Student: The target is small ribosomal subunit protein bS6 from the Microgenomates group.

Target sequence: MRDYELTLVISPDLGSEETKTLLTKIKKIVEEPKGKVTKTNEWGRKDLAYPIAKKQVGYFVLLEINLPEDQPKEIERKLKLEEGILRFLLVKAEKPASAKVKANKGGENVSQVFK

Starting minibinder: MTERERLRIANMVLAQVLGRESTILPASVLRAVVREARRRGGTDDEETFRRATHEVVEEARRRQ

Structure prediction before any mutation:
Amino acid sequence: MRDYELTLVISPDLGSEETKTLLTKIKKIVEEPKGKVTKTNEWGRKDLAYPIAKKQVGYFVLLEINLPEDQPKEIERKLKLEEGILRFLLVKAEKPASAKVKANKGGENVSQVFK
Amino acid sequence: MTERERLRIANMVLAQVLGRESTILPASVLRAVVREARRRGGTDDEETFRRATHEVVEEARRRQ
Repeated sequence: MRDYELTLVISPDLGSEETKTLLTKIKKIVEEPKGKVTKTNEWGRKDLAYPIAKKQVGYFVLLEINLPEDQPKEIERKLKLEEGILRFLLVKAEKPASAKVKANKGGENVSQVFK
Repeated sequence: MTERERLRIANMVLAQVLGRESTILPASVLRAVVREARRRGGTDDEETFRRATHEVVEEARRRQ
């Protein structure tokens, strides 16, 4: 089991009830392989840096989740099928002890974003 | 601005940019983006930091 942060950019065309239904579905997708959603942060409507699917705005939600380590790719595959999700990103959280002792925080660089 | 808020902004920028190419990143890469954006912006203003973050990511895209 490993912690992740799942960021969702949800279509602004969904109303409040449709958004709630989509979030419930996403939580079920996480829970199906024995994952857990530990926290939901709805960041709200934000202007996009550039249009996505001709939308100028997205509804941003952060889910803190816990997954079996072999499941992130399957979650990714299922989320790609959801039309209401314009974009998403999983960030693999570091274990607290590893984050403190990782001397190579400066060893990672921005070129790794596109590998 | 707090470091948590900087990580939030960088997360939002990356989620927009990476959605079709790579959708799983280690937290250390997110922190590297924040570190570089801070170096370029040097301010606590959210909009300036967001723009710096976007520039960092777009420059990295051009260099691959």

All structures and binding outcomes here are computed predictions, not measurements.

What happens if the binder gets A15K and R31D?

Tutor: Binding is predicted to diminish sharply. Originally, A15 in the binder's first helix rests on the target's T7, and R31 in its second helix forms a salt bridge with the target's E94. The variant cannot be placed reliably, so its contacts are unknown. Lysine may be too long and charged for that spot, and aspartate could repel E94. The starting design remains the current lead.

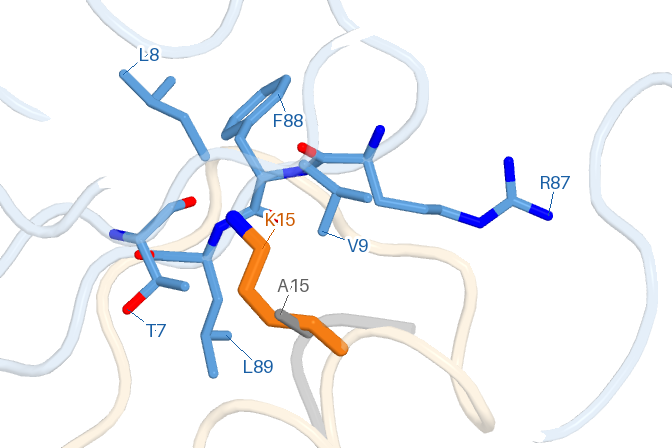
A15K overlaid on the starting pose near target T7, V9 and L89, with the old side chain gray, the new one orange and target residues blue. Only one of the repeated predictions is pictured each time, with dashes for its possible hydrogen bonds; the description keeps to bonds found in a majority of the models.

Student: What about N11E, E21K and R61H?

Tutor: That trio is predicted to be very harmful. Binder position 11 loses its hydrogen bond to the target's T7, and position 61 leaves the target's F114. In the binder's loop, K21 newly bonds to the backbone of target K80, E82, I85 and F88. The whole binder shifts, though, so those gains belong to a different arrangement rather than adding to the old one.

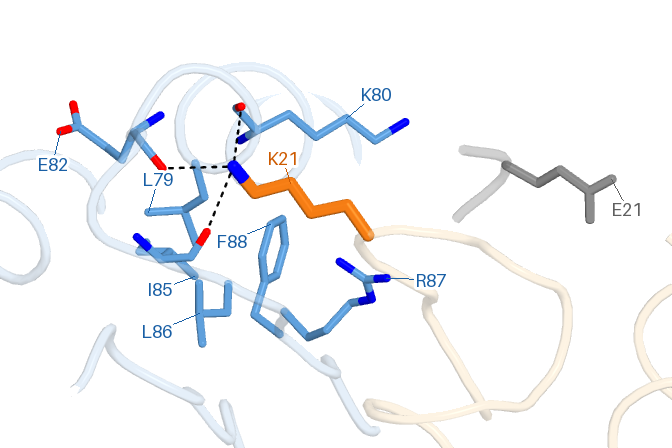
E21K near target K80, E82, I85 and F88, with the old binder overlaid on the variant's pose.

Student: And R8Y with R35K?

Tutor: They are predicted to diminish binding. The binder's Y8 keeps arginine's contact with target W43 and adds L62. However, K35 loses the hydrogen bond that R35 makes to the backbone of target E108, and nearby second-helix contacts go too. Lysine's shorter reach may be the cost.

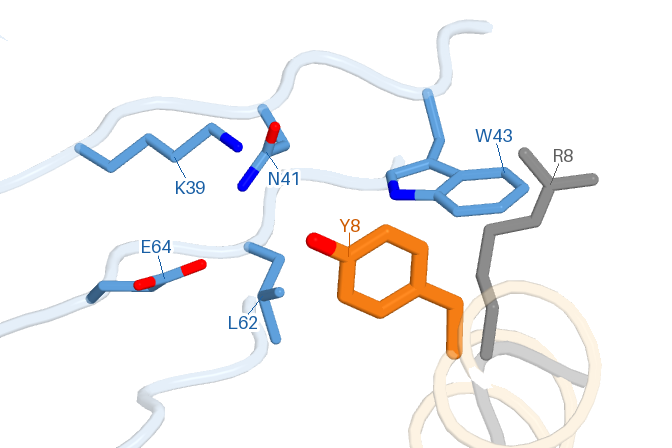
R8Y beside target W43 and L62.

Student: Suppose the first helix takes R4L and R8W?

Tutor: The predicted harm is large. R4L removes a positive charge near the target's K39, but the binder moves. Its L4 lands on target T7, F60 and L89, while its W8 leaves W43 for V9, R87 and F88. Binder N11 and M12 lose their original partners. The new hydrophobic groups may be drawing the helix out of register.

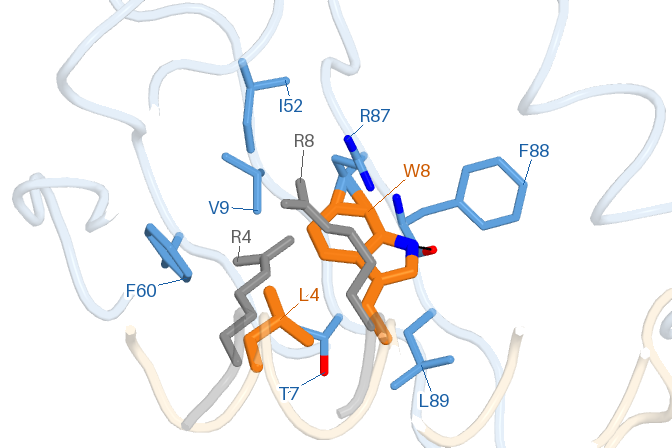
R4L and R8W near target T7, V9, F60 and L89, with the old binder overlaid on the variant's pose.

Student: How do N11Y and S28E fare?

Tutor: This variant is predicted to be harmful. The binder's Y11 trades the hydrogen bond to target T7 for one to E5, and also touches W43 and V91. Binder position 28, formerly against target E108, now puts a negative charge near target E94. Repulsion there, or the ring's bulk, could outweigh the added contacts.

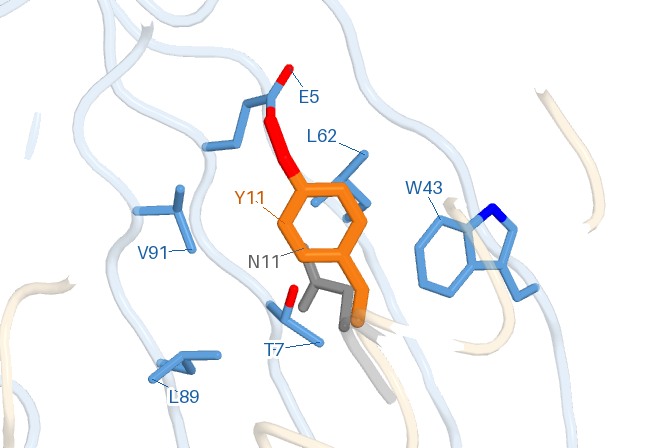
N11Y among target E5, T7, W43 and V91.

Student: What do M12T and Q16V do?

Tutor: They are predicted to diminish binding greatly, and no dependable placement emerges. In the current lead, M12 lies on target W43 and F60, while Q16 lies on L48 and F60 and hydrogen bonds to the A49 backbone. The short, branched replacements probably cannot reach as far, and valine's side chain cannot hydrogen bond.

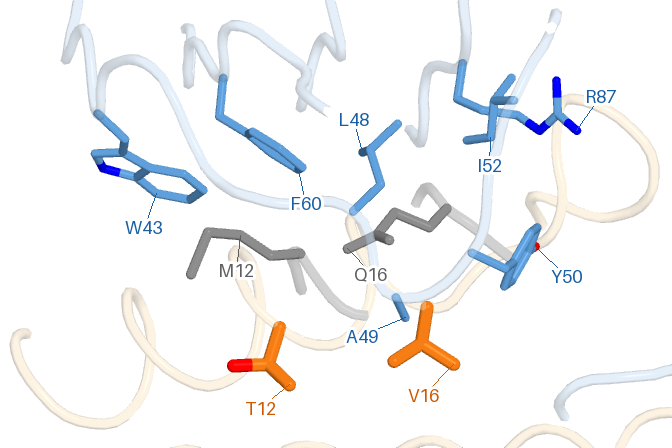
M12T and Q16V overlaid on the starting pose near target W43, L48, A49 and F60.

Student: What about N11T and A15V?

Tutor: Together they are predicted to boost binding. The binder's T11 touches target T7 without asparagine's hydrogen bond. Where A15 meets only T7, V15 nestles among the target's T7, V9, F60, R87, F88 and L89. Filling this largely hydrophobic patch on the target's sheet is the likely gain, though neither swap is seen alone. This variant becomes the current lead.

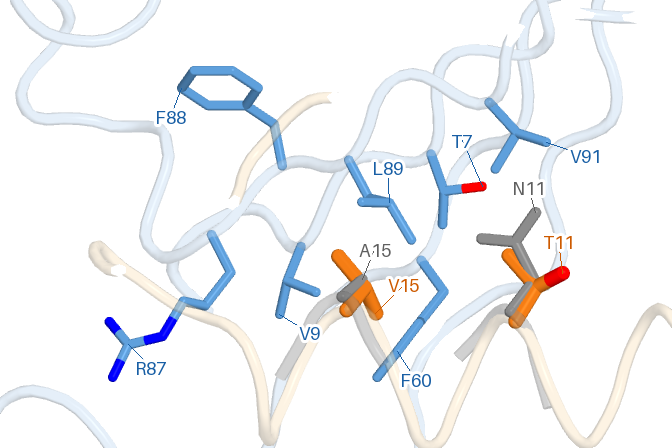
A15V and N11T near target T7, V9, F60 and L89.

Student: From there, T11W and L18A?

Tutor: The pair is predicted to be strongly harmful. The binder's W11 leaves target T7 for E5, W43 and L62. Its L18 sits against target L89, V113 and F114, whereas A18 only grazes the last two. Lost hydrophobic packing is a plausible cause, as is excess bulk at position 11.

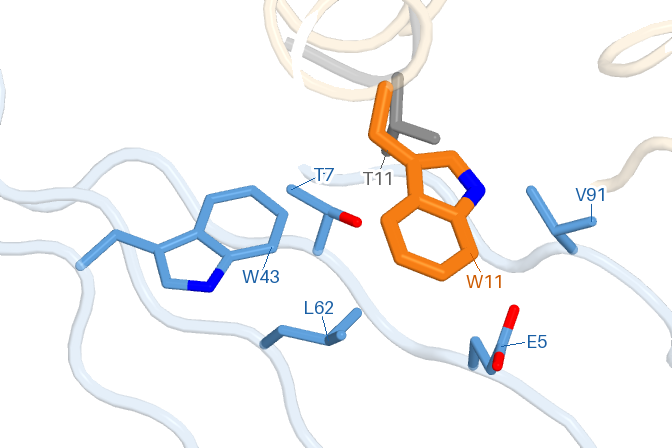
T11W near target E5, T7, W43 and L62.

Student: And L25V with L30Y?

Tutor: Predicted binding diminishes steeply. In the binder's loop, V25 keeps the backbone hydrogen bonds to target L90 and K92 but loses leucine's contact with L89. The binder's Y30 sits more fully on target V91 than leucine does, while its T23 loses target E76 and F88. The loop may need leucine's reach to seat well.

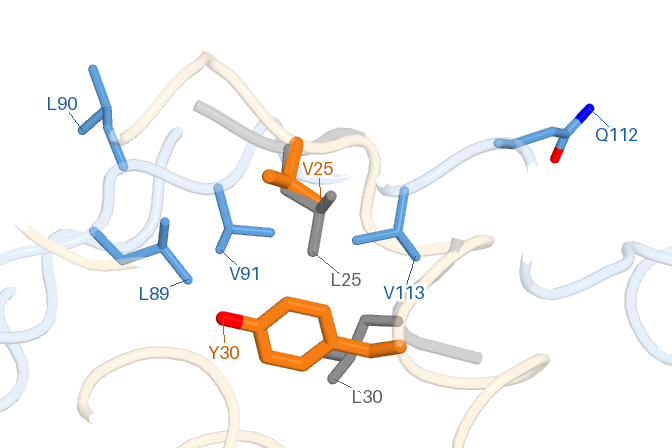
L25V and L30Y near target L89, L90 and V91.

Student: How about R8K and R20Q?

Tutor: These are predicted to be harmless, with no clear gain. The binder's K8 still rests on target W43 but brings its charge near K46. In the binder's loop, Q20 replaces a like-charge encounter with target R87 by a hydrogen bond. The effects may cancel, or both may be small. The current lead stays.

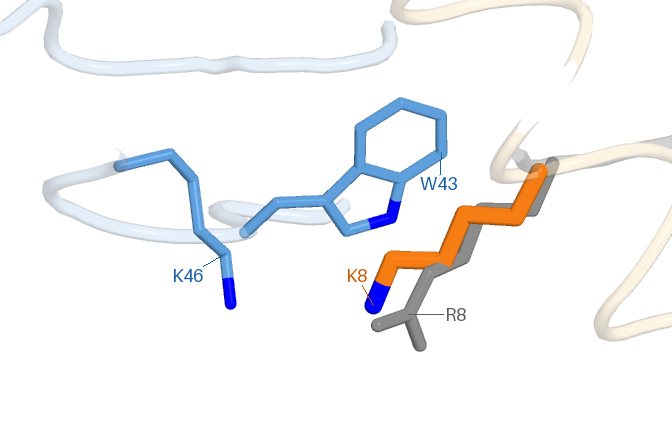
R8K beside target W43 and K46.

Student: What comes of T11N, L18F and R20N?

Tutor: The combination is predicted to be helpful. The binder's N11 regains its hydrogen bond to target T7 and touches W43. Its F18 concentrates on target F114, giving up leucine's L89 and V113 contacts. N20 removes the positive charge near target R87 and hydrogen bonds to the backbone of L86 and F88. A short, neutral amide seems well suited to that strand edge, although the credit cannot be divided. All three swaps enter the current lead.

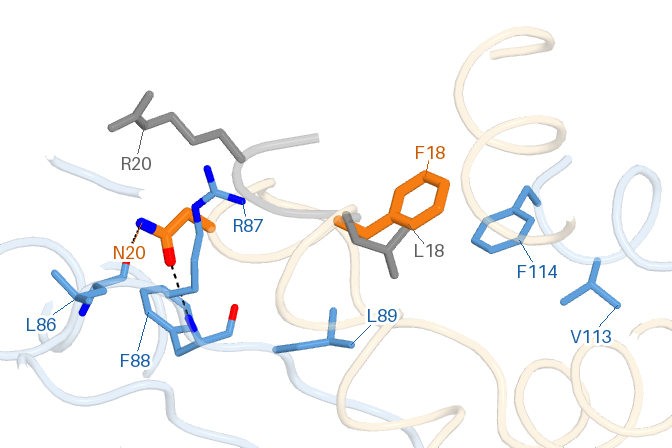
R20N and L18F near target L86, R87, F88 and F114.

Student: What if it takes V17D and E58A?

Tutor: That is predicted to be very harmful. Both binder positions only brush the target's Y50 beforehand. D17 gains a hydrogen bond to it, and A58 has no lasting contact. Meanwhile, binder F18 loses target F114, and N20 loses its bond to target L86. A partly buried charge may be unsettling these neighbors.

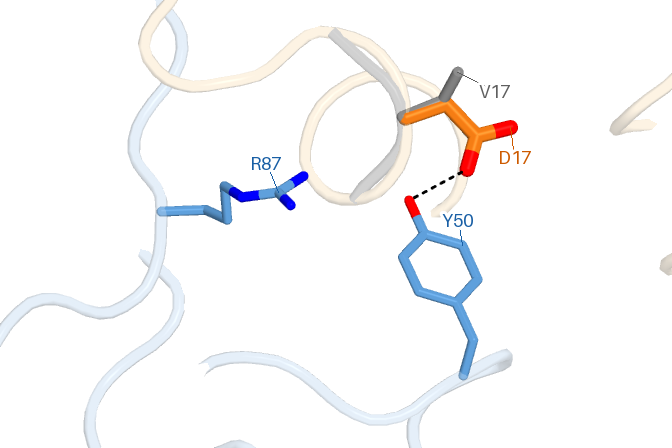
V17D near target Y50 and R87.

Student: And T23K plus A27Y?

Tutor: Those look harmless, with predicted binding about level. Binder position 23 now only skims target E76, L89 and L90, as threonine or lysine. At the start of the second helix, Y27 touches target A93 and E94 instead of alanine's K92 and E94. There seems to be room for larger side chains, but neither swap is kept.

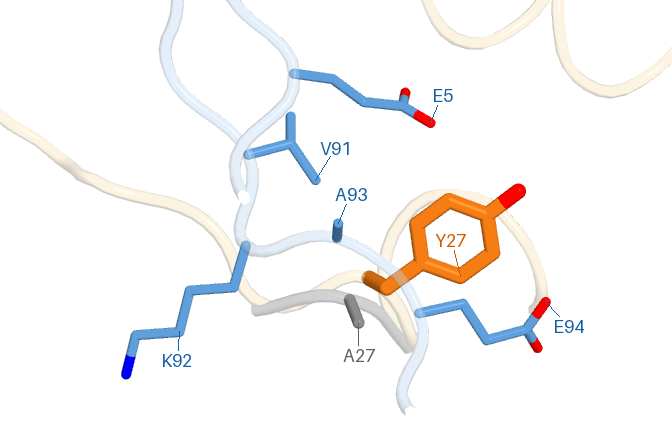
A27Y near target K92, A93 and E94.

Student: What about L14H and S28T?

Tutor: The prediction is that they diminish binding. The binder's L14 lightly touches target L89 and F114, and H14 keeps only the former. Its T28 meets target A103 rather than brushing E108 and V113. Binder F18 and L25 both lose target F114, so the more polar histidine may disturb that hydrophobic cluster.

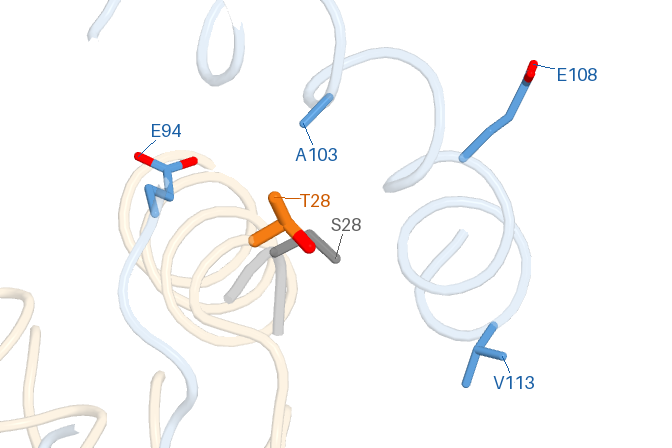
S28T near target A103, E108 and V113.

Student: How does R8S with V15A turn out?

Tutor: It is predicted to be harmful. The binder's S8 still touches target W43, but A15 keeps only T7 and L89 from valine's broad patch of target contacts. That supports the idea that valine fills useful space, though serine may contribute to the loss.

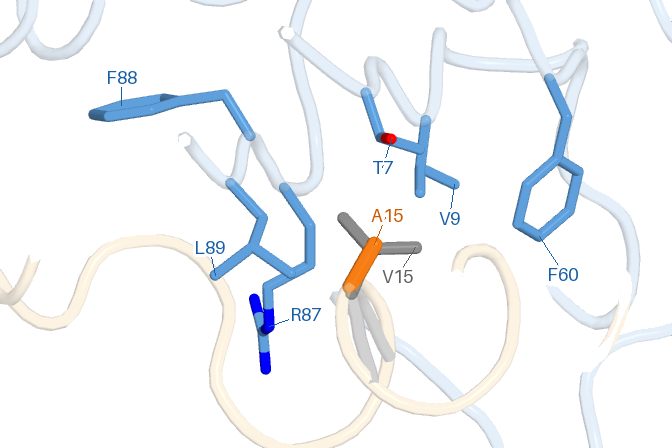
V15A among target T7, V9, F60 and L89.

Student: And E58L with R61H, in the third helix?

Tutor: They are predicted to boost binding, and both join the current lead. The old residues only graze the target's Y50, and the new ones make no persistent target contact. Elsewhere, binder R35 gains a hydrogen bond to the backbone of target G106, but the contacts do not really explain the benefit. R61H also appears in the earlier variant that shifts position, so it guarantees nothing alone.

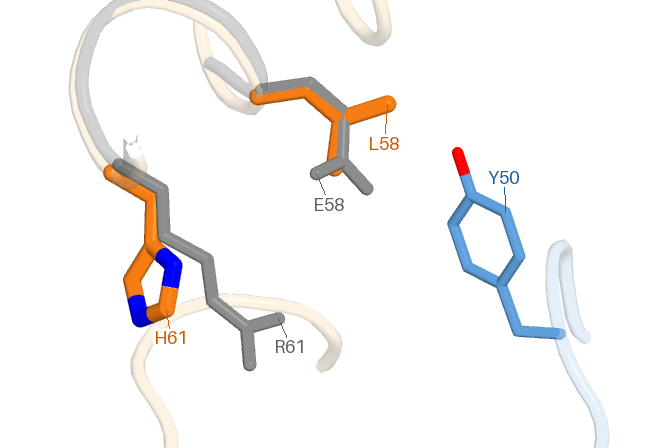
E58L and R61H with target Y50.

Student: What do V15L and L25Q give?

Tutor: They are predicted to diminish binding severely. The binder's L15 keeps all of valine's target partners and adds the target's L8. Its Q25 keeps the backbone bonds to target L90 and K92 but loses L89 and F114. As with L25V, side-chain packing disappears while backbone pairing survives, which points toward position 25. Crowding at position 15 remains possible too.

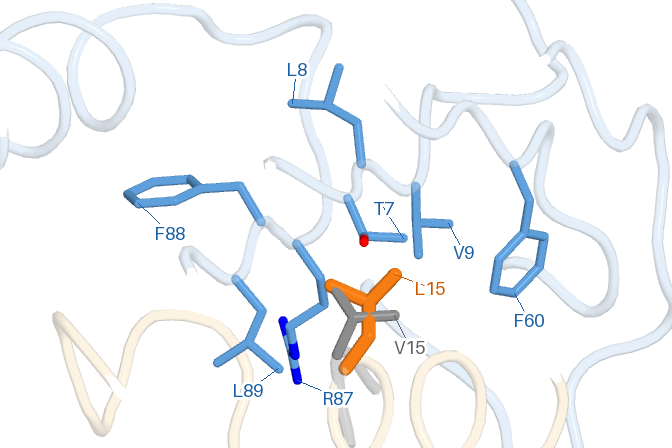
V15L among target T7, L8, V9, F60 and L89.

Student: What about Q16W and T23V?

Tutor: Here the predicted effect is strongly harmful. The binder's W16 merely brushes target Y50, giving up glutamine's packing on L48 and F60 and its hydrogen bond to A49. Binder position 23 stays peripheral. Losing the slender, polar glutamine is therefore the likelier cause.

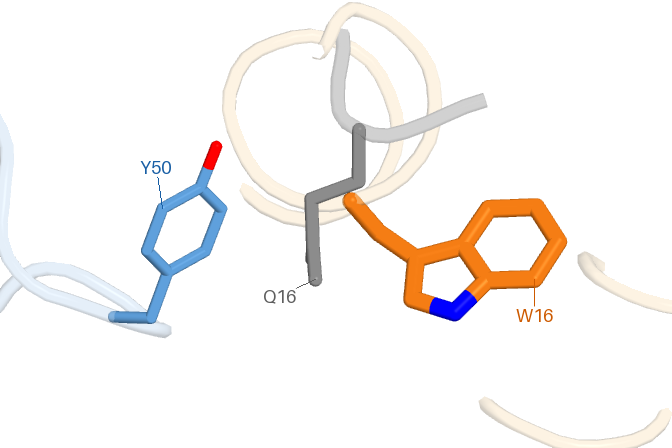
Q16W beside target Y50, with the old binder overlaid on the variant's pose.

Student: And A32L with V33G?

Tutor: That variant is predicted to be harmful. The binder's L32 keeps target V110 but loses alanine's contact with N109, and G33 loses valine's light touch on V110. Binder S28 and R35 also drop hydrogen bonds to target E108 and G106. Leucine may crowd the target's tail, or glycine may loosen the binder's helix.

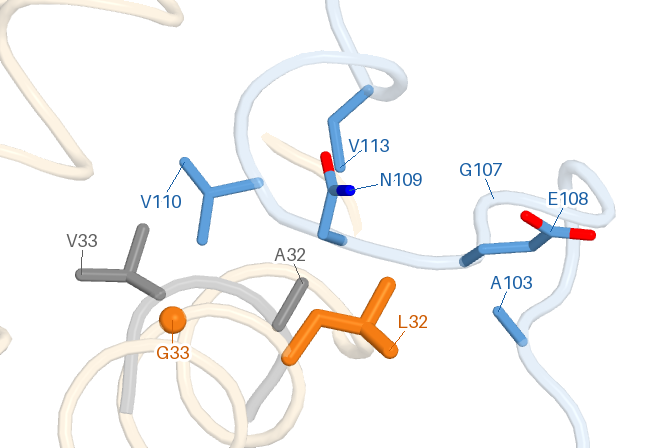
A32L and V33G near target E108, N109 and V110.

Student: Which design is best overall?

Tutor: The one carrying A15V, L18F, R20N, E58L and R61H, with position 11 back to asparagine. It is predicted to bind far better than the starting design, with a confidently modelled interface.

Final sequence: MTERERLRIANMVLVQVFGNESTILPASVLRAVVREARRRGGTDDEETFRRATHEVVLEAHRRQ

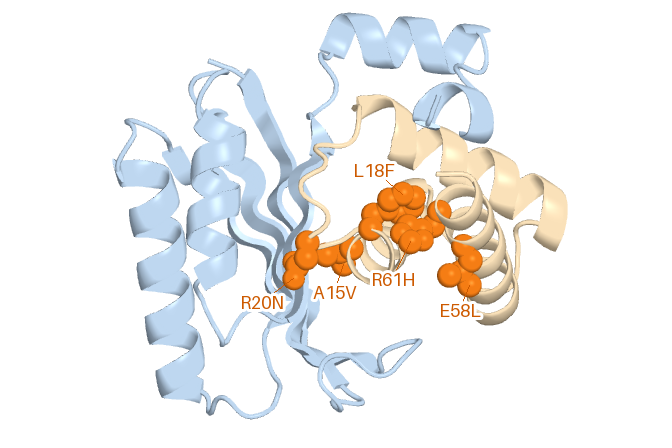
The final complex, with the target pale blue, the binder pale orange and side chains that differ from the start as orange spheres.

Student: So what does this target want from a binder?

Tutor: Since the swaps come in groups, single-position preferences are inferences. On the target's sheet, the predictions favor a compact hydrophobic residue, valine, at binder position 15, among target T7, V9, F60 and L89. Around it they favor a small polar residue at 11 for target T7, methionine at 12 for W43 and F60, and glutamine at 16 for L48 and the A49 backbone.

In the binder's loop, they favor neutral N20 bonding to the backbone of target L86 and F88, and L25 pairing with L90 and K92 while its side chain covers L89 and F114.

Toward the target's tail, they favor hydrophobic binder residues at 14 and 18 near F114, small A32 against N109 and V110, R31 opposite E94, and R35 reaching the backbone from G106 to E108. Binder positions 23 and 27 appear tolerant, and the third-helix gain remains unexplained.

The predictions disfavor variants with charge at binder positions 11, 15 or 17, acids near target E94, large rings at 8, 11 or 16, or a shorter or polar side chain at 25. Extra contacts tend not to help in these models when they come at the expense of the existing anchors.